# Antibody Fv variants against a seed plant SUI1 domain-containing protein

A glutamate projects from a loop of the target, a SUI1 domain-containing protein from Spermatophyta, directly after a proline and beside a run of β-strands. The binder is an antibody Fv modelled against this surface. Structures and outcomes alike are computed, so a prediction rather than an assay decides each result.

Target: MSELDDQIPTAFDPFADANADDSGAGSKEYVHIRVQQRNGRKSLTTVQGLKKEFSYNKILKDVKKEFCCNGTVVQDPELGQVIQLQGDQRKNVSTFLVQAGIVKKDHIKIHGF

Starting design: VH: QVQLQESGPGLVKPSETLSLTCTVSGFPVSRSAWHWVRQAPGKGLEWLGVITKNGTTYYNTPFTSRLTISVDTSKNQFSLKLSSVTAADTAVYYCARWTLYGEAHWGQGTLVTVSS VL: EIVLTQSPDFQSVTPKEKVTITCRASQSVAFALHWYQQKPDQSPKLLIKHADQLDSGIPSRFSGSGSGTDFTLTINSLEAEDAATYYCQQSLQVLKTFGQGTKLEIK

Structure prediction before any mutation:
């Protein structure tokens, strides 16, 4: 697997996170799920690239209820709407998005440390 | 390491256009969004606007008619132009890169004084 | 526009004391709230991101807490080098806003 889903977390590379998996070279759009972890503090999970016809606030509401986590939708000038969740929610949110039919499993890229 | 450095005239006459350039090192200017912030002497920080990877700009409401942010990829720079300046535009001007993932890079800042 | 209001505007403090600074948002920003330190003639330096995450290289005496509309920056044992102006910033919207600042001086 070319993604980091089973690997020991590596050093954060924000350049790789920002641009490495953009679909500009390919025809495939991906949903990117990233975690940011700092020593001794809570992780932050971001979900970027959901199609804009989906209600991000409804998705967020369901994810928060299902996994009992805090979250918000951020309006990023570059990425548009991004779901942010407290904690390492990579597996939870990826499973939820696939089971809800919001995105196919092969259209999700999971990134980590 | 991403580094940002502001440059431009430190003195601008009223009613003229303030023009600043931010030179970016260690990162392609075409691959990020870039911000301008200012700070009047003794005052707080004021966000001016942002330009995105695709050239889209968002400006703080008071500046929509006077502010232009642009990118020059050949020089790896982005720029600020603020037209029709007054003494109220005297400030330290910062360029910045902030990522959704918590990176914050700021230039050193450059003082621009608007005075006849 | 999301307005951020800090309290106090100014505080004179004794070294080794605990210092708290608050930031109140005019509407919820969830945890999209960050804290900066600015010393004279320097650019702002990120301390706390996303309400409670300490930035790399920042001393552990700094901490952040809160969500929604009410946020706190805490310095648990003030050092002389912590004399500075502190700003909160929200990143929930494209239009970023900052608090008015809190200046800390050492007695």
């Amino acid at each position: 697997m070319s993604e980091l889903d089973d690997q020991i977390p590596t050093a954060f590379d924000p350049f790789a996170d920002a641009n490495a998996d953009d679909s500009g070279a390919g025809s495939k759009e991906y949903v990117h799920i990233r975690v940011q972890q700092r020593n001794g503090r809570k992780s932050l999970t971001t979900v970027q690239g959901l199609k804009k016809e989906f209600s991000y606030n409804k998705i967020l509401k369901d994810v928060k209820k299902e996994f009992c986590c805090n979250g918000t939708v951020v309006q990023d000038p570059e990425l548009g709407q991004v779901i942010q969740l407290q904690g390492d929610q990579r597996k939870n949110v990826s499973t939820f998005l696939v089971q809800a039919g919001i995105v196919k499993k092969d259209h999700i890229k999971i990134h980590g440390f | 390491q991403v580094q940002l450095q502001e440059s431009g005239p430190g003195l601008v006459k009223p009613s003229e256009t303030l023009s600043l350039t931010c030179t970016v090192s260690g990162f392609p200017v075409s691959r990020s969004a870039w911000h301008w912030v200012r700070q009047a002497p003794g005052k707080g920080l004021e966000w001016l606007g942002v330009i995105t990877k695709n050239g889209t700009t968002y400006y703080n409401t008071p500046f929509t008619s006077r502010l232009t942010i642009s990118v020059d990829t050949s020089k790896n720079q982005f720029s600020l132009k603020l037209s029709s300046v007054t003494a109220a535009d005297t400030a330290v001007y910062y360029c910045a890169r902030w990522t959704l993932y918590g990176e914050a890079h700021w230039g050193q800042g450059t003082l621009v004084t608007v005075s006849s | 526009e999301i307005v951020l209001t800090q309290s106090p505007d100014f505080q004179s403090v004794t070294p080794k004391e605990k210092v708290t600074i608050t930031c109140r948002a005019s509407q919820s920003v969830a945890f999209a709230l960050h804290w900066y330190q600015q010393k004279p003639d320097q650019s702002p330096k990120l301390l706390i991101k996303h309400a409670d995450q300490l930035d790399s290289g920042i001393p552990s005496r700094f901490s952040g807490s809160g969500s929604g509309t009410d946020f706190t920056l805490t310095i648990n044992s003030l050092e002389a080098e912590d004399a500075a102006t502190y700003y909160c910033q929200q990143s929930l919207q494209v239009l970023k806003t900052f608090g008015q600042g809190t200046k800390l001086e050492i007695k």

Binder residues carry the prefix H: (heavy chain) or L: (light chain), while target residues, such as that glutamate, E78, carry none. Numbering is sequential along each chain. Each candidate is made from and compared with the parent, the best design so far.

## 1. L:F31→L

L:F31 in CDR-L1 lies across a broad patch that includes L44, T72, Q84 and Q86. Under L:F31→L, predicted affinity holds roughly steady, and the parent stays. The smaller leucine keeps only L44 and Q86, but the pose shifts and H:R97 gains a salt bridge with E78, which may offset the lost packing.

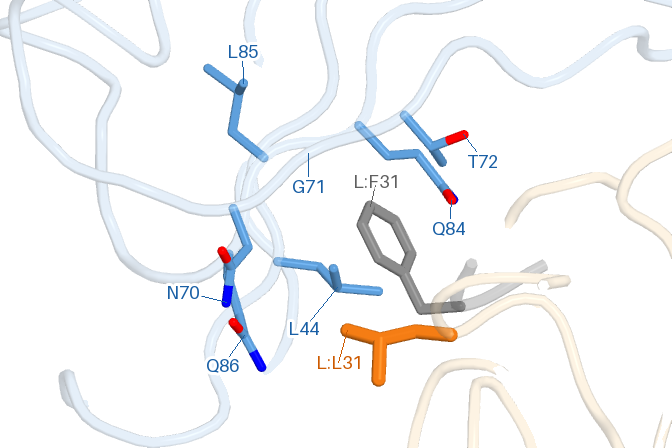
L:F31→L, with the old side chain in gray, the new one in orange, and target residues including L44, Q84 and Q86 in blue. Dashes in these pictures mark polar contacts in a single prediction; only those that persist from model to model count as bonds in the text.

## 2. H:K53→R

H:K53 in CDR-H2 meets E78 through a salt bridge and a backbone hydrogen bond. Benchmarked against the parent, the arginine variant ranks higher for predicted binding and replaces it. Arginine keeps these interactions, touches F15 and hydrogen-bonds to N19, while a shift in pose brings H:F27 against A11 and D13. The longer, broader side chain probably helps in this particular arrangement.

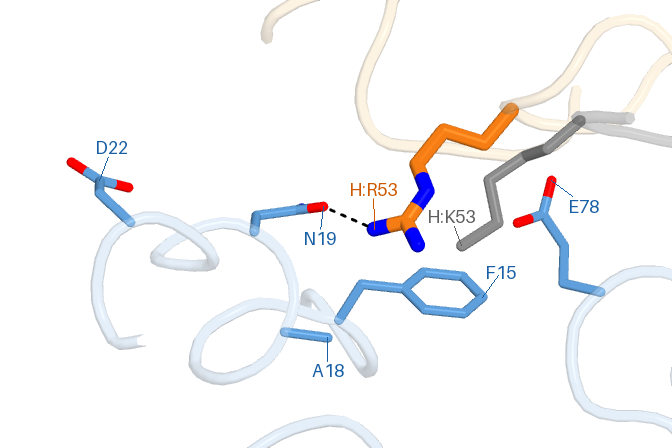
H:K53→R near F15, N19 and E78.

## 3. H:S32→G

H:S32 in CDR-H1 only grazes E78. The binder with H:S32→G is expected to bind more avidly than the parent, and the mutation is kept. Glycine itself makes little contact, but neighbouring H:A33 now rests on P77 and hydrogen-bonds to E78 through its backbone. The backbone of H:R53 trades its bond to E78 for one to P77. Removing the side chain plausibly lets the loops settle together.

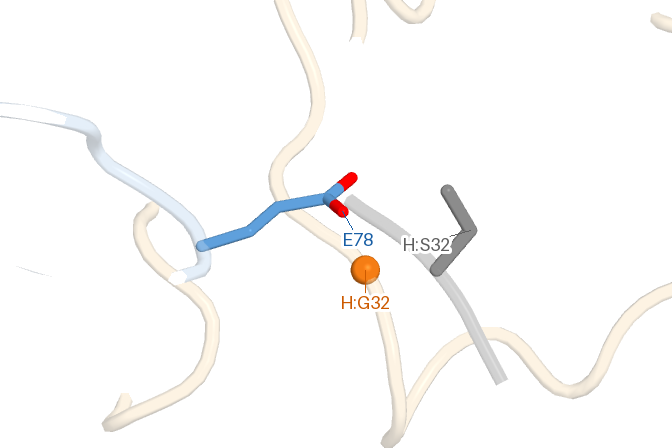
H:S32→G beside E78.

## 4. H:R53→K and L:Q53→M

H:R53 contacts F15, P77 and E78, while L:Q53 in CDR-L2 hydrogen-bonds to Q36 and leans on R38. Under these mutations, modelled affinity is about the same, and neither is retained. Lysine preserves the backbone bond to P77, and methionine lies against Q36 and R38. Backbone bonding and nonpolar packing may suffice here.

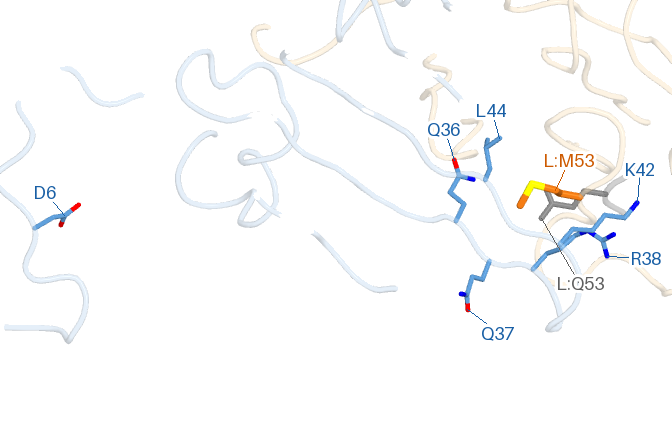
L:Q53→M near Q36, R38 and K42.

## 5. H:T99→V

H:T99 in CDR-H3 sits against F12. Compared with the parent, the valine variant ranks lower for predicted binding and is dropped. The pose shifts, valine finds no lasting contact, and H:Y101 loses its packing on F12 and its hydrogen bond to T46. Since valine and threonine are similar in size, the hydroxyl may help hold this loop in shape.

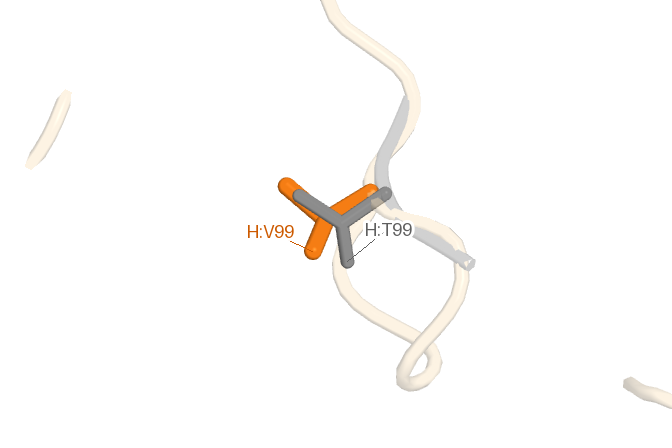
H:T99→V, with the old binder laid onto the new pose and no target residue close enough to draw.

## 6. L:H50→L and L:Q93→H

L:H50 in CDR-L2 rests on L44, and L:Q93 in CDR-L3 brushes Q75. With both mutations, the binder is expected to bind less avidly than the parent, which stays. The new residues keep the same partners, although L:V94 moves its packing from Q75 to P77. The contacts do not explain the decline or assign it to either mutation.

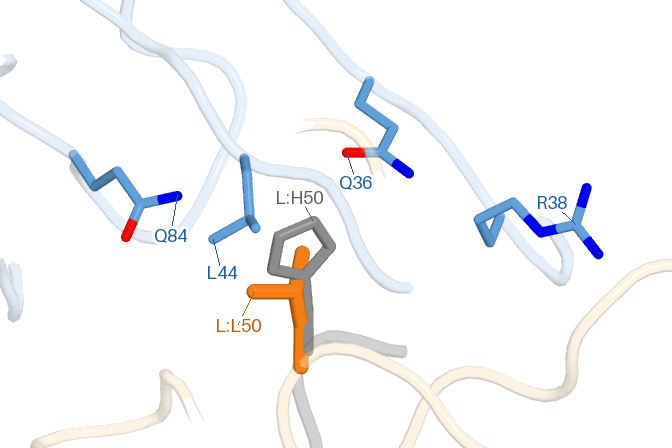
L:H50→L among Q36, R38, L44 and Q84.

## 7. H:Y101→F and H:E103→D

In CDR-H3, H:Y101 touches F12 and hydrogen-bonds to R34 and T46, while H:E103 bonds to the F12 backbone. Under the paired mutations, computed affinity holds about level, leaving the parent in place. Phenylalanine forfeits the hydrogen bonds but extends its packing to Q36 and L79, and the shorter aspartate scarcely reaches F12. Added packing may balance the polar losses.

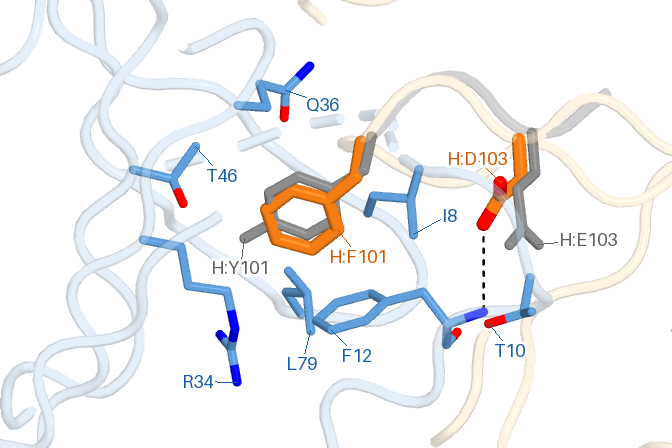
H:Y101→F and H:E103→D near F12, R34, T46 and L79.

## 8. H:A33→H

H:A33 in CDR-H1 nestles against P77 and E78. Set against the parent, the histidine variant ranks far lower for predicted binding and is discarded. No reliable pose emerges, so its contacts are unknown. An imidazole ring is probably too large for a space that fits alanine's methyl group.

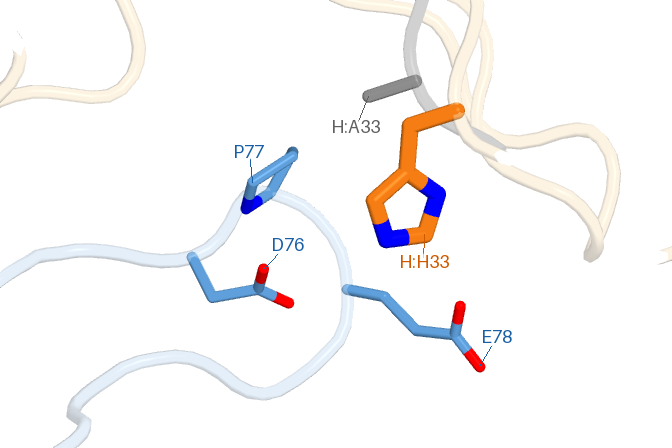
H:A33→H beside D76, P77 and E78.

## 9. L:F31→L and L:Q53→E

L:F31 now touches L44, Q84 and Q86, and L:Q53 engages Q36 and R38. The doubly mutated binder is expected to bind about as avidly as the parent and is not carried forward. Leucine retains only Q86, while glutamate reproduces the glutamine's contacts. No salt bridge with R38 appears, which may be why the added charge brings no evident gain.

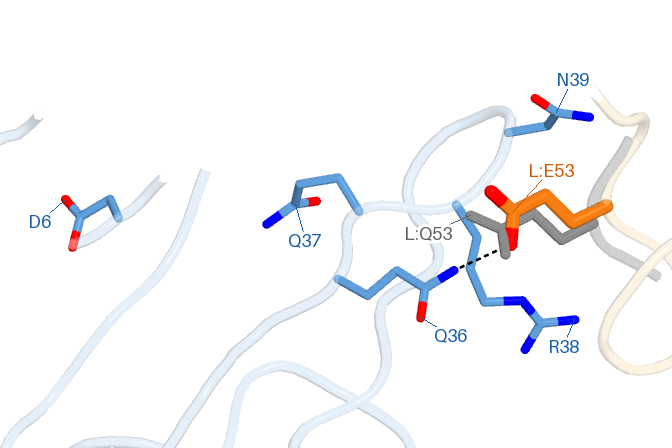
L:Q53→E near Q36, Q37, R38 and N39.

## 10. L:L92→D and L:V94→S

Both CDR-L3 residues form backbone-to-backbone hydrogen bonds with Q75, and L:L92 also covers T72 and V74. Under these mutations, predicted affinity goes down, so the parent stands. Aspartate hydrogen-bonds to T72, but serine hardly reaches Q75, and the backbone pairing disappears. These short polar side chains may support the loop poorly against the strand, though their separate effects are unresolved.

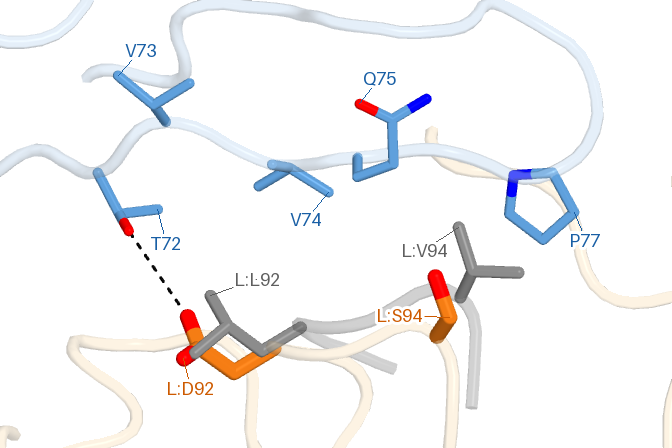
L:L92→D and L:V94→S along T72, V74 and Q75.

## 11. L:A32→N and L:V94→E

L:A32 in CDR-L1 has no consistent target contact, whereas L:V94 packs and pairs with Q75. Benchmarked against the parent, this candidate ranks higher for predicted binding, and both mutations are adopted. Asparagine hydrogen-bonds to Q84. Glutamate preserves the Q75 interactions and, along with L:K96, touches P77. The amide pairing with Q84, the added packing, or both could account for the gain.

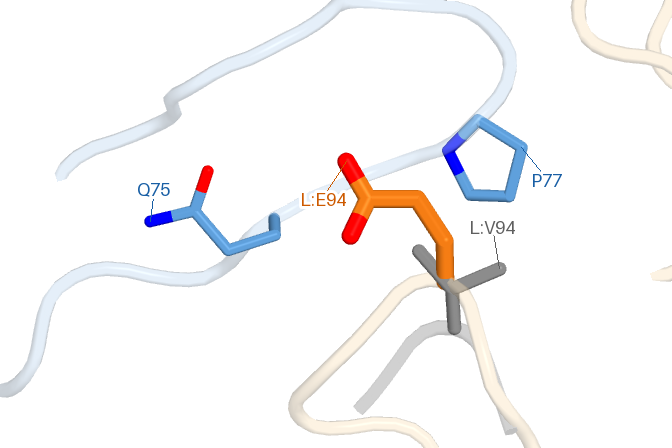
L:V94→E beside Q75 and P77.

## 12. H:V29→L

H:V29 in CDR-H1 makes no persistent contact with the target. The binder with H:V29→L is predicted to bind about as avidly as the parent, and valine stays. Leucine also lacks a partner, which probably explains the tolerance, although H:F27 picks up F12 and H:R31 picks up D13.

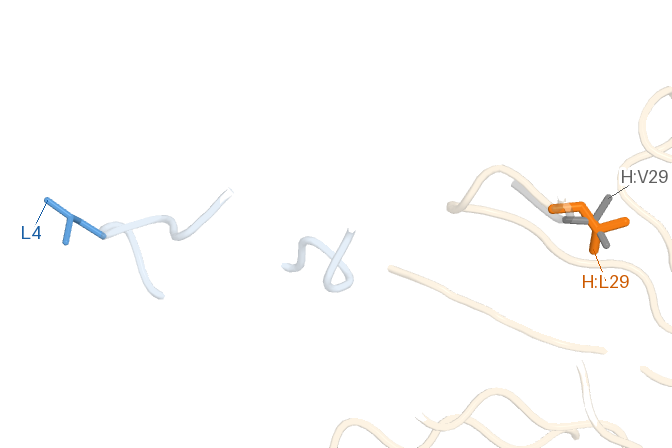
H:V29→L near target residue L4.

## 13. L:F31→L

In the current parent, L:F31 rests only on Q86. Under L:F31→L, modelled affinity goes up, and this candidate becomes the parent. Leucine touches both R38 and Q86, and L:D52 gains contact with N39. The same mutation brings no gain in candidates 1 and 9, where the ring has a broader footprint to lose. With L:N32 now next door engaging Q84, a smaller side chain may fit better.

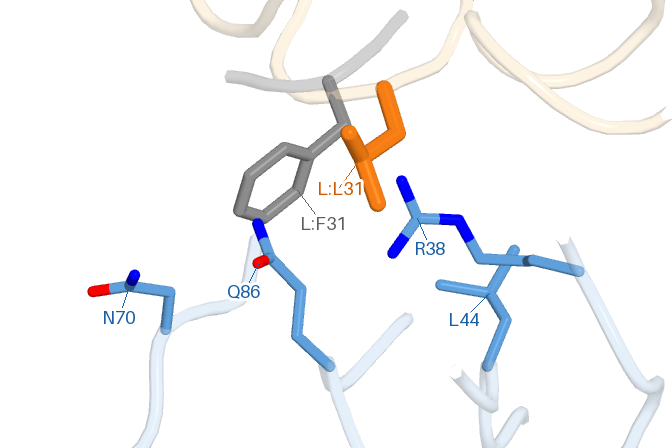
L:F31→L among R38, L44, N70 and Q86.

## 14. H:R53→K

H:R53 hydrogen-bonds to the backbones of P77 and E78 and lies against E78. Relative to the parent, the lysine variant ranks about equally for predicted binding, and arginine remains. Lysine loses the bond to E78 but keeps the packing and the P77 bond. Arginine no longer reaches F15 or N19 in this parent, which may explain why its earlier advantage fades.

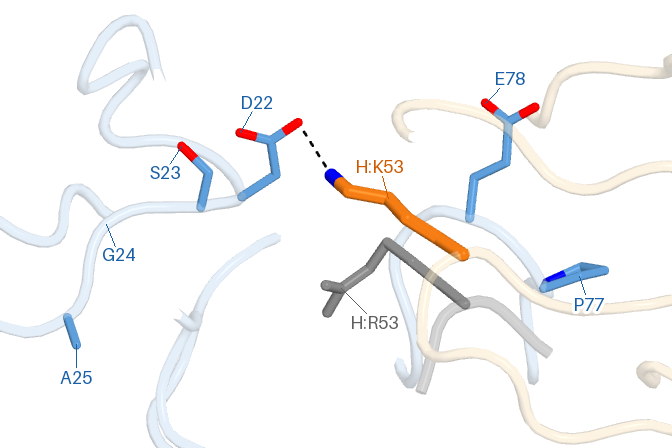
H:R53→K near G24, A25, P77 and E78.

## 15. L:D52→Y and L:Q53→I

In CDR-L2, L:D52 forms salt bridges with R38 and K42, and L:Q53 hydrogen-bonds to Q36 and the Q37 backbone. The binder carrying both mutations is expected to bind less avidly than the parent and is set aside. Tyrosine merely leans on K42, and isoleucine skims Q36. Losing the charged and polar partners of this basic patch is the likely cause, although neither mutation is tested alone.

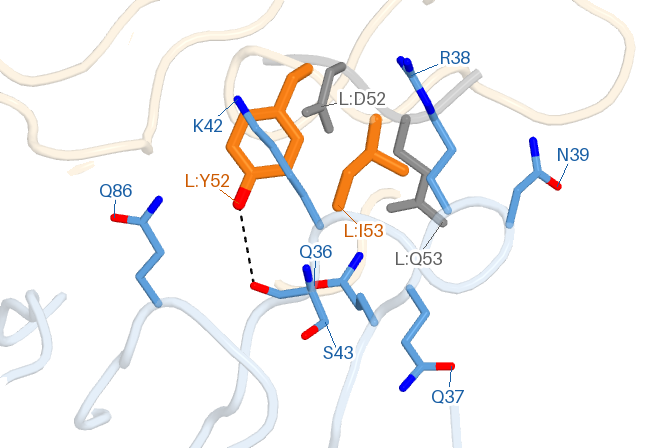
L:D52→Y and L:Q53→I near Q36, Q37, R38 and K42.

## 16. H:R53→Q

H:R53 again starts out against P77 and E78. Under H:R53→Q, predicted affinity is essentially unchanged, and the parent is retained. Neutral glutamine keeps the backbone bond to P77 and the packing on E78, suggesting that a positive charge is dispensable here in this pose.

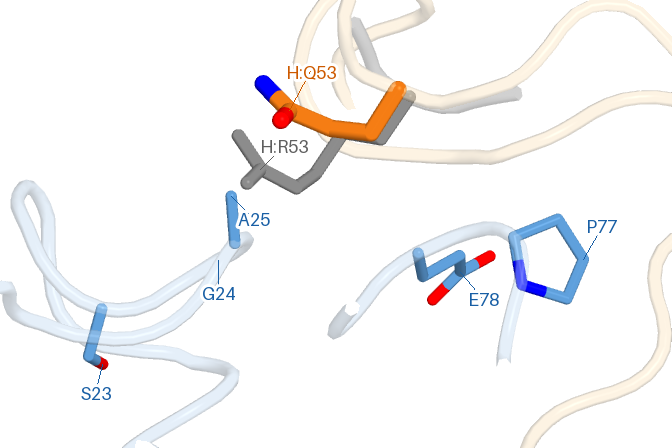
H:R53→Q near G24, A25, P77 and E78.

## 17. L:S56→A

L:S56 in CDR-L2 has no stable partner on the target. Compared with the parent, the alanine variant ranks about the same for computed binding and is not adopted. Alanine makes no regular contact either, so the position probably contributes little to the interface.

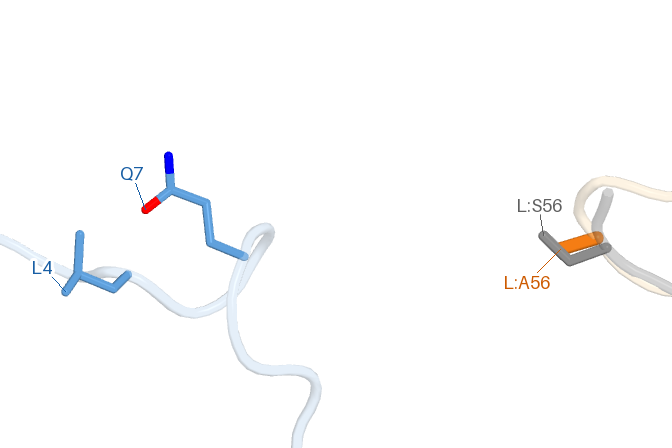
L:S56→A near target residues L4 and Q7.

## 18. H:R97→G and L:L92→F

H:R97 in CDR-H3 forms a salt bridge with E78 and hydrogen-bonds to the F12 backbone, while L:L92 covers V74 and pairs with Q75. With these mutations, the binder is predicted to bind far less avidly than the parent, which stays. The complex cannot be modelled with confidence. Glycine would remove a link between separate target loops, and phenylalanine may crowd the strand, but either or both could be responsible.

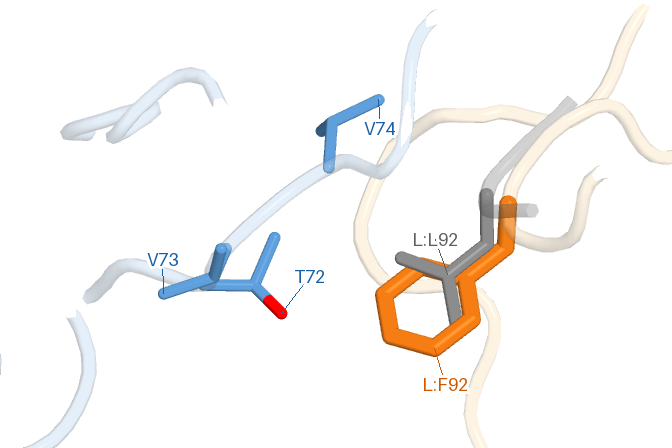
L:L92→F beside T72, V73 and V74, with the variant laid onto the earlier design's pose.

## The final design and what the target favours

The best design is candidate 13, which carries H:S32→G, H:K53→R, L:F31→L, L:A32→N and L:V94→E. It ranks far above the starting design for predicted binding, and its interface is modelled with confidence.

Final design: VH: QVQLQESGPGLVKPSETLSLTCTVSGFPVSRGAWHWVRQAPGKGLEWLGVITRNGTTYYNTPFTSRLTISVDTSKNQFSLKLSSVTAADTAVYYCARWTLYGEAHWGQGTLVTVSS VL: EIVLTQSPDFQSVTPKEKVTITCRASQSVALNLHWYQQKPDQSPKLLIKHADQLDSGIPSRFSGSGSGTDFTLTINSLEAEDAATYYCQQSLQELKTFGQGTKLEIK

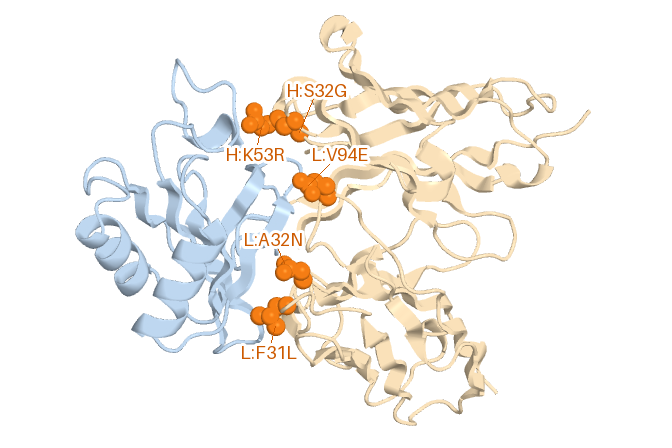
The whole final complex, with the target in pale blue, the binder in pale orange and the side chains that differ from the start as orange spheres.

Around P77 and E78, the predictions favour a close approach by small residues, H:G32 and H:A33, with H:R97 supplying the countercharge. Position H:53 bonds through its backbone and, in the final setting, accepts arginine, lysine or glutamine. Near F12, threonine is preferred to valine at H:99, and an aromatic ring at H:101 spans F12, R34 and T46.

Along the strands, the favoured designs keep the backbones of L:L92 and L:E94 paired with Q75. They combine a medium-sized hydrophobic residue at L:31 with an amide at L:32 facing Q84. Acidic L:D52 meets R38 and K42, while polar L:H50 and L:Q53 engage Q36, although L:53 appears to tolerate methionine or glutamate.

The predictions argue against bulk at H:33 and against paired mutations that break the Q75 backbone pairing, strip the polar partners from the basic patch, or remove H:R97 while enlarging L:L92.